The starting design is an antibody Fv set against the SAM domain of pTKL, an inactive protein tyrosine kinase from Plasmodium falciparum. Its heavy chain (HC) and light chain (LC) are each numbered sequentially. All structures and effects described here are model predictions, untested by experiment.

Target: WSLREVIQWLMLCNVPVKWLISFYKNNITGDKLKYININTIRNELGIIAYGHAIKILQLIKNLQVM

Starting design: VH: QVQLQQPGTELVNPGASLKMSCKTSGYTFRWESMHWVKQTPGQGLEWIGAITPFDSETSYSQKFKGKATLTTDTSSSTAYMQLSSLTSEDSAVYYCAREDEDGFSYWGQGTSVTVSS VL: QIVLTQSPSSLAVSVGEKVTLSCKSSQSLILKANQKNALAWYQQKSGRSPKLLLHWASTRASGVPDRFTGSGSGTDFTLTISSVKAEDLAVYYCQQNYELPYTFGGGTKLEIK

The HC lies along the target helix running from Y50 to Q58. HC A50, HC S59 and LC L100 gather around target Y50, while HC S33 and HC E99 hydrogen-bond to the backbone there. HC W31 and HC F54 rest against target K55, and HC E101 forms a salt bridge with target K18. The LC covers target R42 through I48, largely through backbone hydrogen bonds. Each round alters the parent, meaning the best design so far.

In round 1, HC D55→S + LC N97→L + LC L100→V + LC Y102→Q likely disfavors complex formation. In the parent, HC D55 grazes target I54 and Q58, LC N97 and Y102 hydrogen-bond to target R42, and LC L100 leans on target Y50. The variant has no reliable modelled pose, so we cannot trace the loss to any one change.

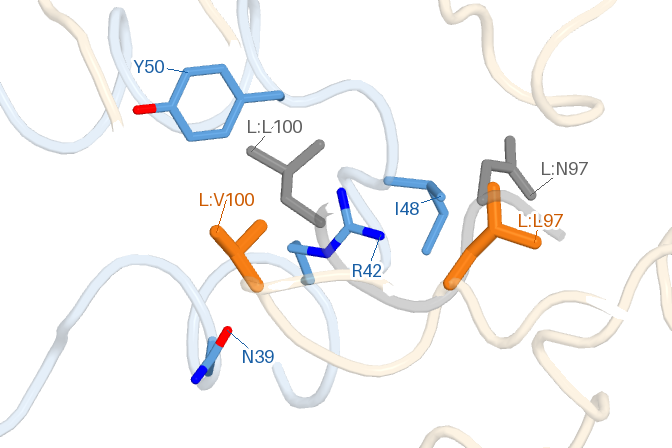
LC L100→V and LC N97→L near target R42, I48 and Y50, with old side chains gray, new ones orange and target residues blue. These views use one predicted model apiece and draw its polar contacts as dashes; the text counts only contacts that most of the models share.

In round 2, the HC T28→I variant shows essentially unchanged predicted binding. Neither residue keeps contact with the target at this CDR-H1 position, so the added hydrophobic surface presumably has nothing to cover. The parent stays.

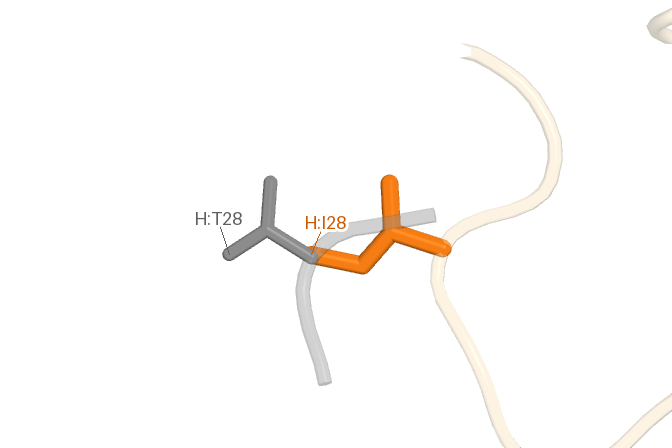
HC T28→I, with no target residue near enough to draw.

Round 3 is LC A38→G, and predicted recognition of the target is about equal to the parent's. The alanine in CDR-L1 only brushes target I48, and glycine loses even that. The methyl group apparently contributes little, and the change is not kept.

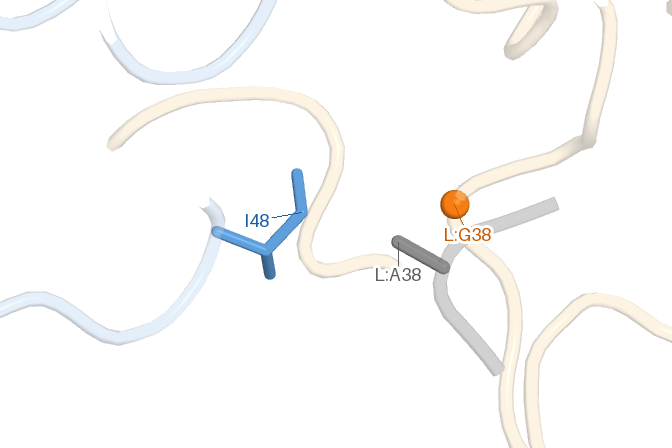
LC A38→G beside target I48.

Round 4 brings HC D55→N. According to the prediction, this variant binds far better than the parent. The aspartate in CDR-H2 hardly reaches target I54 and Q58, whereas asparagine hydrogen-bonds to Q58. An amide can both donate and accept hydrogen bonds, and it puts no charge beside the nonpolar I54, which may explain the gain. This variant becomes the parent.

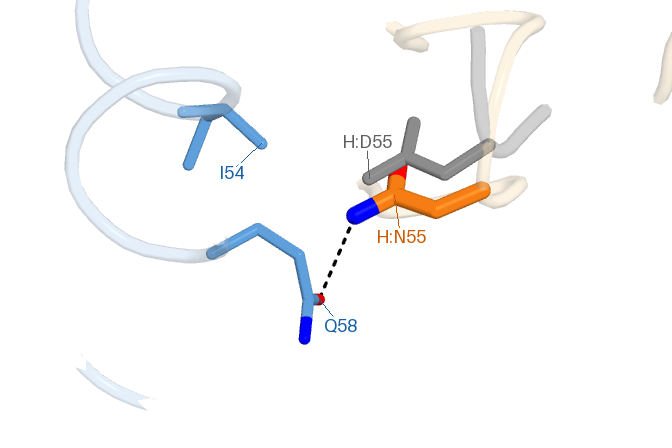
HC D55→N beside target I54 and Q58.

So here's the deal with round 5, HC S33→Y + HC T52→L + HC D100→E + LC A33→S: it is predicted to bind far worse. In the parent, three of these positions hold small residues close to the target: HC S33 at Y50 and G51, HC T52 at Y50 and I54, and LC A33 at N43 through L45. HC D100 just skims target A49. Crowding is plausible, but no dependable pose emerges to confirm it, and the parent stands.

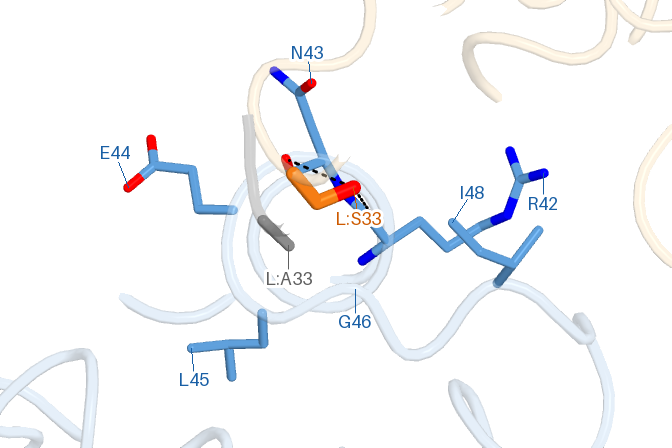
LC A33→S near target N43, E44 and L45.

In round 6, introducing HC E32→L + HC N55→P + HC D100→E + LC K32→R decreases predicted affinity. Leucine cannot keep the hydrogen bond from HC E32 to target H52. Proline lies against target I54 and Q58 but gives up the bond to Q58, and neighboring HC F54 loses its packing. HC E100 remains marginal.

There are gains too: LC R32 forms a salt bridge with target E44, the HC T58 backbone bonds to target Y50, and HC D102 meets target I48. The losses evidently outweigh them, and the set is dropped.

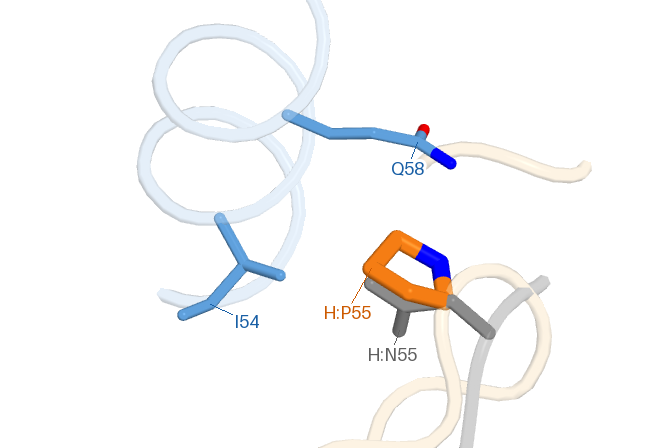
HC N55→P beside target I54 and Q58.

In round 7, HC E57→H likely disfavors complex formation. Both residues sit against target I54, and histidine adds a hydrogen bond to target Y50. The contacts do not explain the decline, a reminder that an extra hydrogen bond need not help. Glutamate stays.

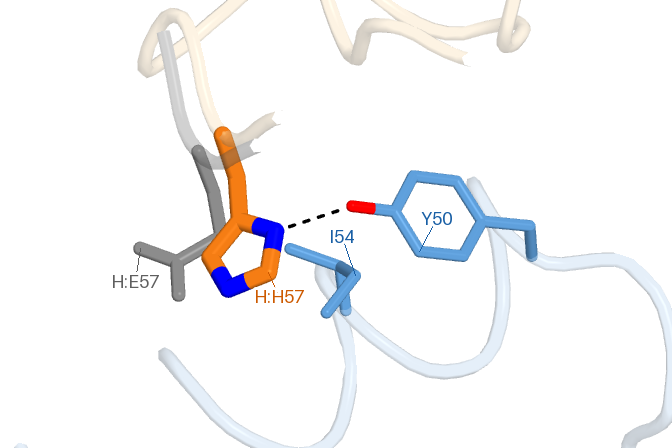
HC E57→H beside target Y50 and I54.

In round 8, the HC D100→T variant shows better predicted binding. Old and new residues alike only skim target A49. The differences lie elsewhere: HC W31 gains packing against target W19, while HC E32 loses its bond to target H52. The benefit may be indirect, through a shift in the loops or the removal of a charge near the interface. This is the new parent.

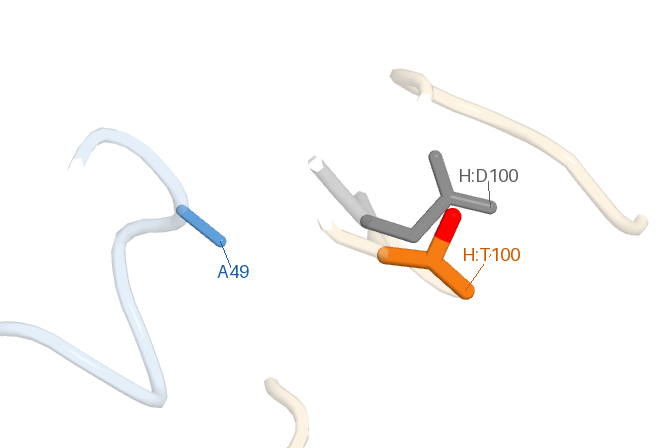
HC D100→T beside target A49.

Round 9 is LC L100→S, and predicted recognition is far poorer than in the parent. Leucine in CDR-L3 lies against target Y50, while serine makes no lasting contact. Serine is probably too short and polar to cover the aromatic ring, so leucine is retained.

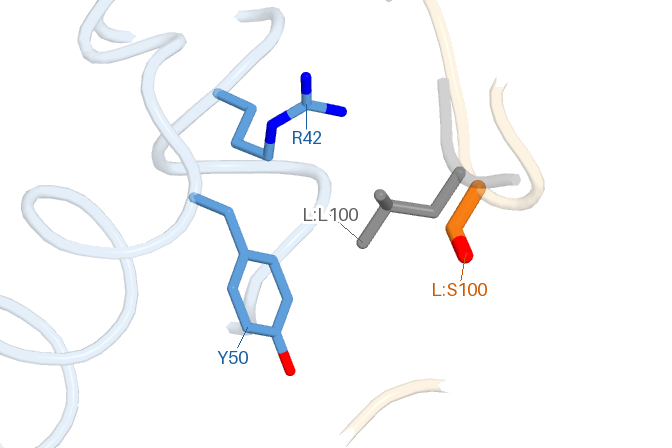
LC L100→S near target R42 and Y50.

Round 10 tests HC F54→Y. According to the prediction, it binds much as the parent does. The ring still rests on target I54 and K55, and tyrosine adds hydrogen bonding to the target backbone at G51 and K55, but the packing on Q58 goes. These effects may cancel, helped by the cost of stripping water from a hydroxyl. The parent keeps phenylalanine.

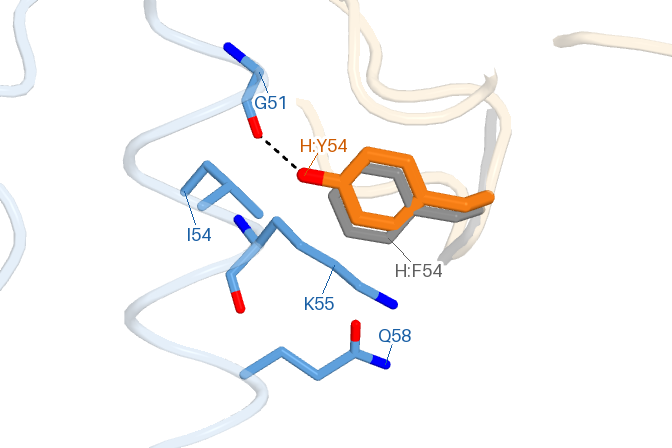
HC F54→Y among target G51, I54, K55 and Q58.

Round 11 combines HC W31→F + HC H35→L + HC E99→N + LC L31→M, and predicted binding is far worse. In the parent, HC W31 spans target V15, W19 and K55, HC E99 bonds to the backbone of target Y50, and LC L31 covers target N43 and I48. HC H35 is only lightly involved. Several anchors change at once and no trustworthy pose results, so the cause is unresolved and none of the changes is kept.

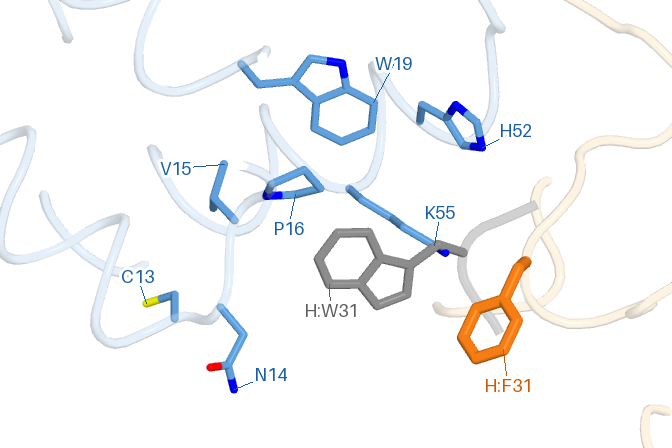
HC W31→F near target V15, P16, W19 and K55.

In round 12, introducing LC Y102→L sharply decreases predicted affinity. Tyrosine both packs against target R42 and hydrogen-bonds to it, whereas leucine scarcely reaches it. LC Y98 also loses its backbone bond to R42, and a new bond from LC N97 does not make up the difference. The arginine seems to want a long, flat partner with a polar tip, so tyrosine stays.

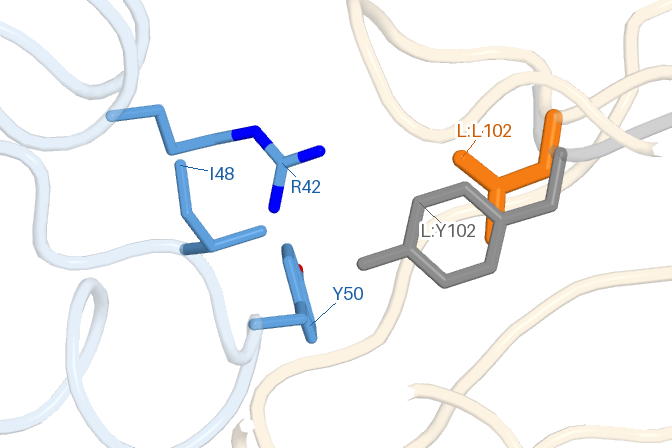
LC Y102→L near target R42, I48 and Y50.

In round 13, LC L100→M likely leaves complex formation about where it was. Methionine covers target Y50 as leucine does. Set beside the serine result, this suggests that the position needs nonpolar reach more than one exact shape. The parent is unchanged.

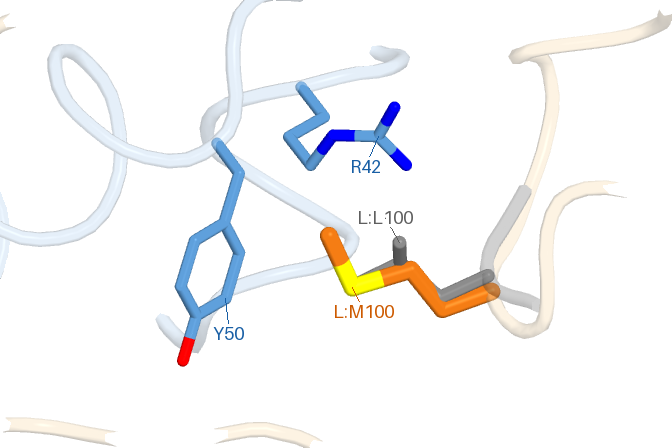
LC L100→M near target R42 and Y50.

In round 14, the HC S33→G variant shows poorer predicted binding. Serine touches target Y50 and hydrogen-bonds to the backbone of target G51, and glycine does neither, although HC H35 now contacts Y50. A target glycine leaves its backbone accessible, and a small hydroxyl seems well suited to reach it. Serine is retained.

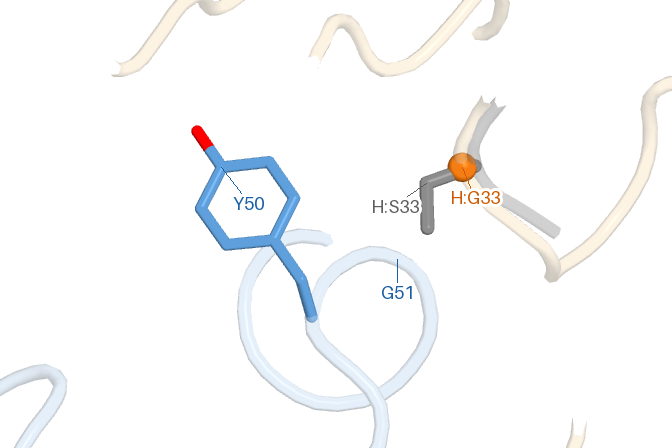
HC S33→G beside target Y50 and G51.

Round 15 is HC E32→D + HC F54→Y + LC Y98→F + LC E99→D, and predicted recognition improves over the parent. HC D32 hydrogen-bonds to target H52, which the longer glutamate only grazes in the parent. HC Y54 repeats its bonding to the target backbone. LC F98 keeps the bond to target R42, as expected for one made through its own backbone, and LC D99 stays peripheral.

Elsewhere, HC F29 settles against target H52 and LC K32 gains a backbone bond to target N43, while HC S33 loses its packing on target Y50. Since HC F54→Y alone is neutral, the improved H52 contact is an attractive explanation, but no variant isolates it. All four changes are kept.

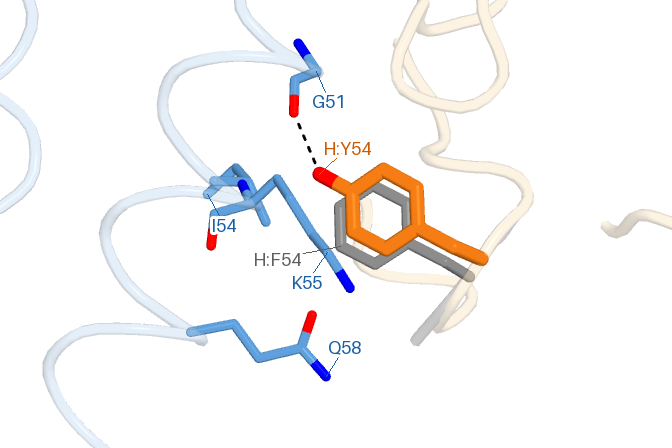
HC F54→Y among target G51, I54, K55 and Q58.

That variant is the overall best, with a confidently modelled interface and far better predicted binding than the start. It carries HC E32→D + HC F54→Y + HC D55→N + HC D100→T + LC Y98→F + LC E99→D.

Final design: VH: QVQLQQPGTELVNPGASLKMSCKTSGYTFRWDSMHWVKQTPGQGLEWIGAITPYNSETSYSQKFKGKATLTTDTSSSTAYMQLSSLTSEDSAVYYCARETEDGFSYWGQGTSVTVSS VL: QIVLTQSPSSLAVSVGEKVTLSCKSSQSLILKANQKNALAWYQQKSGRSPKLLLHWASTRASGVPDRFTGSGSGTDFTLTISSVKAEDLAVYYCQQNFDLPYTFGGGTKLEIK

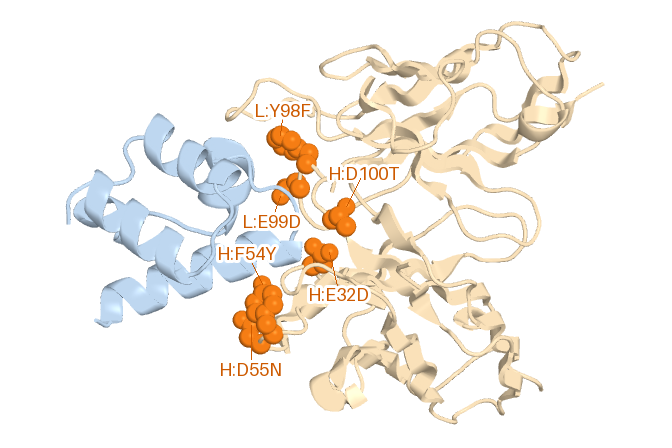
The final complex, with the target pale blue, the binder pale orange and side chains that differ from the start as orange spheres.

What does this target want? The predictions favor a tyrosine at LC 102 against target R42, leucine or methionine at LC 100 against target Y50, and serine at HC 33 to meet the backbone of target G51. They accept either phenylalanine or tyrosine at HC 54, over target I54 and K55. They prefer neutral asparagine at HC 55 and threonine at HC 100 to aspartate, although the bond from HC N55 to target Q58 is not among the final design's steady contacts.

Support is less direct for aspartate at HC 32 and for preserving HC W31, HC E99 and LC L31, which are only ever changed in groups. The predictions argue against trimming the side chains that meet target R42, Y50 and G51, against histidine at HC 57, and against replacing several close contacts at once.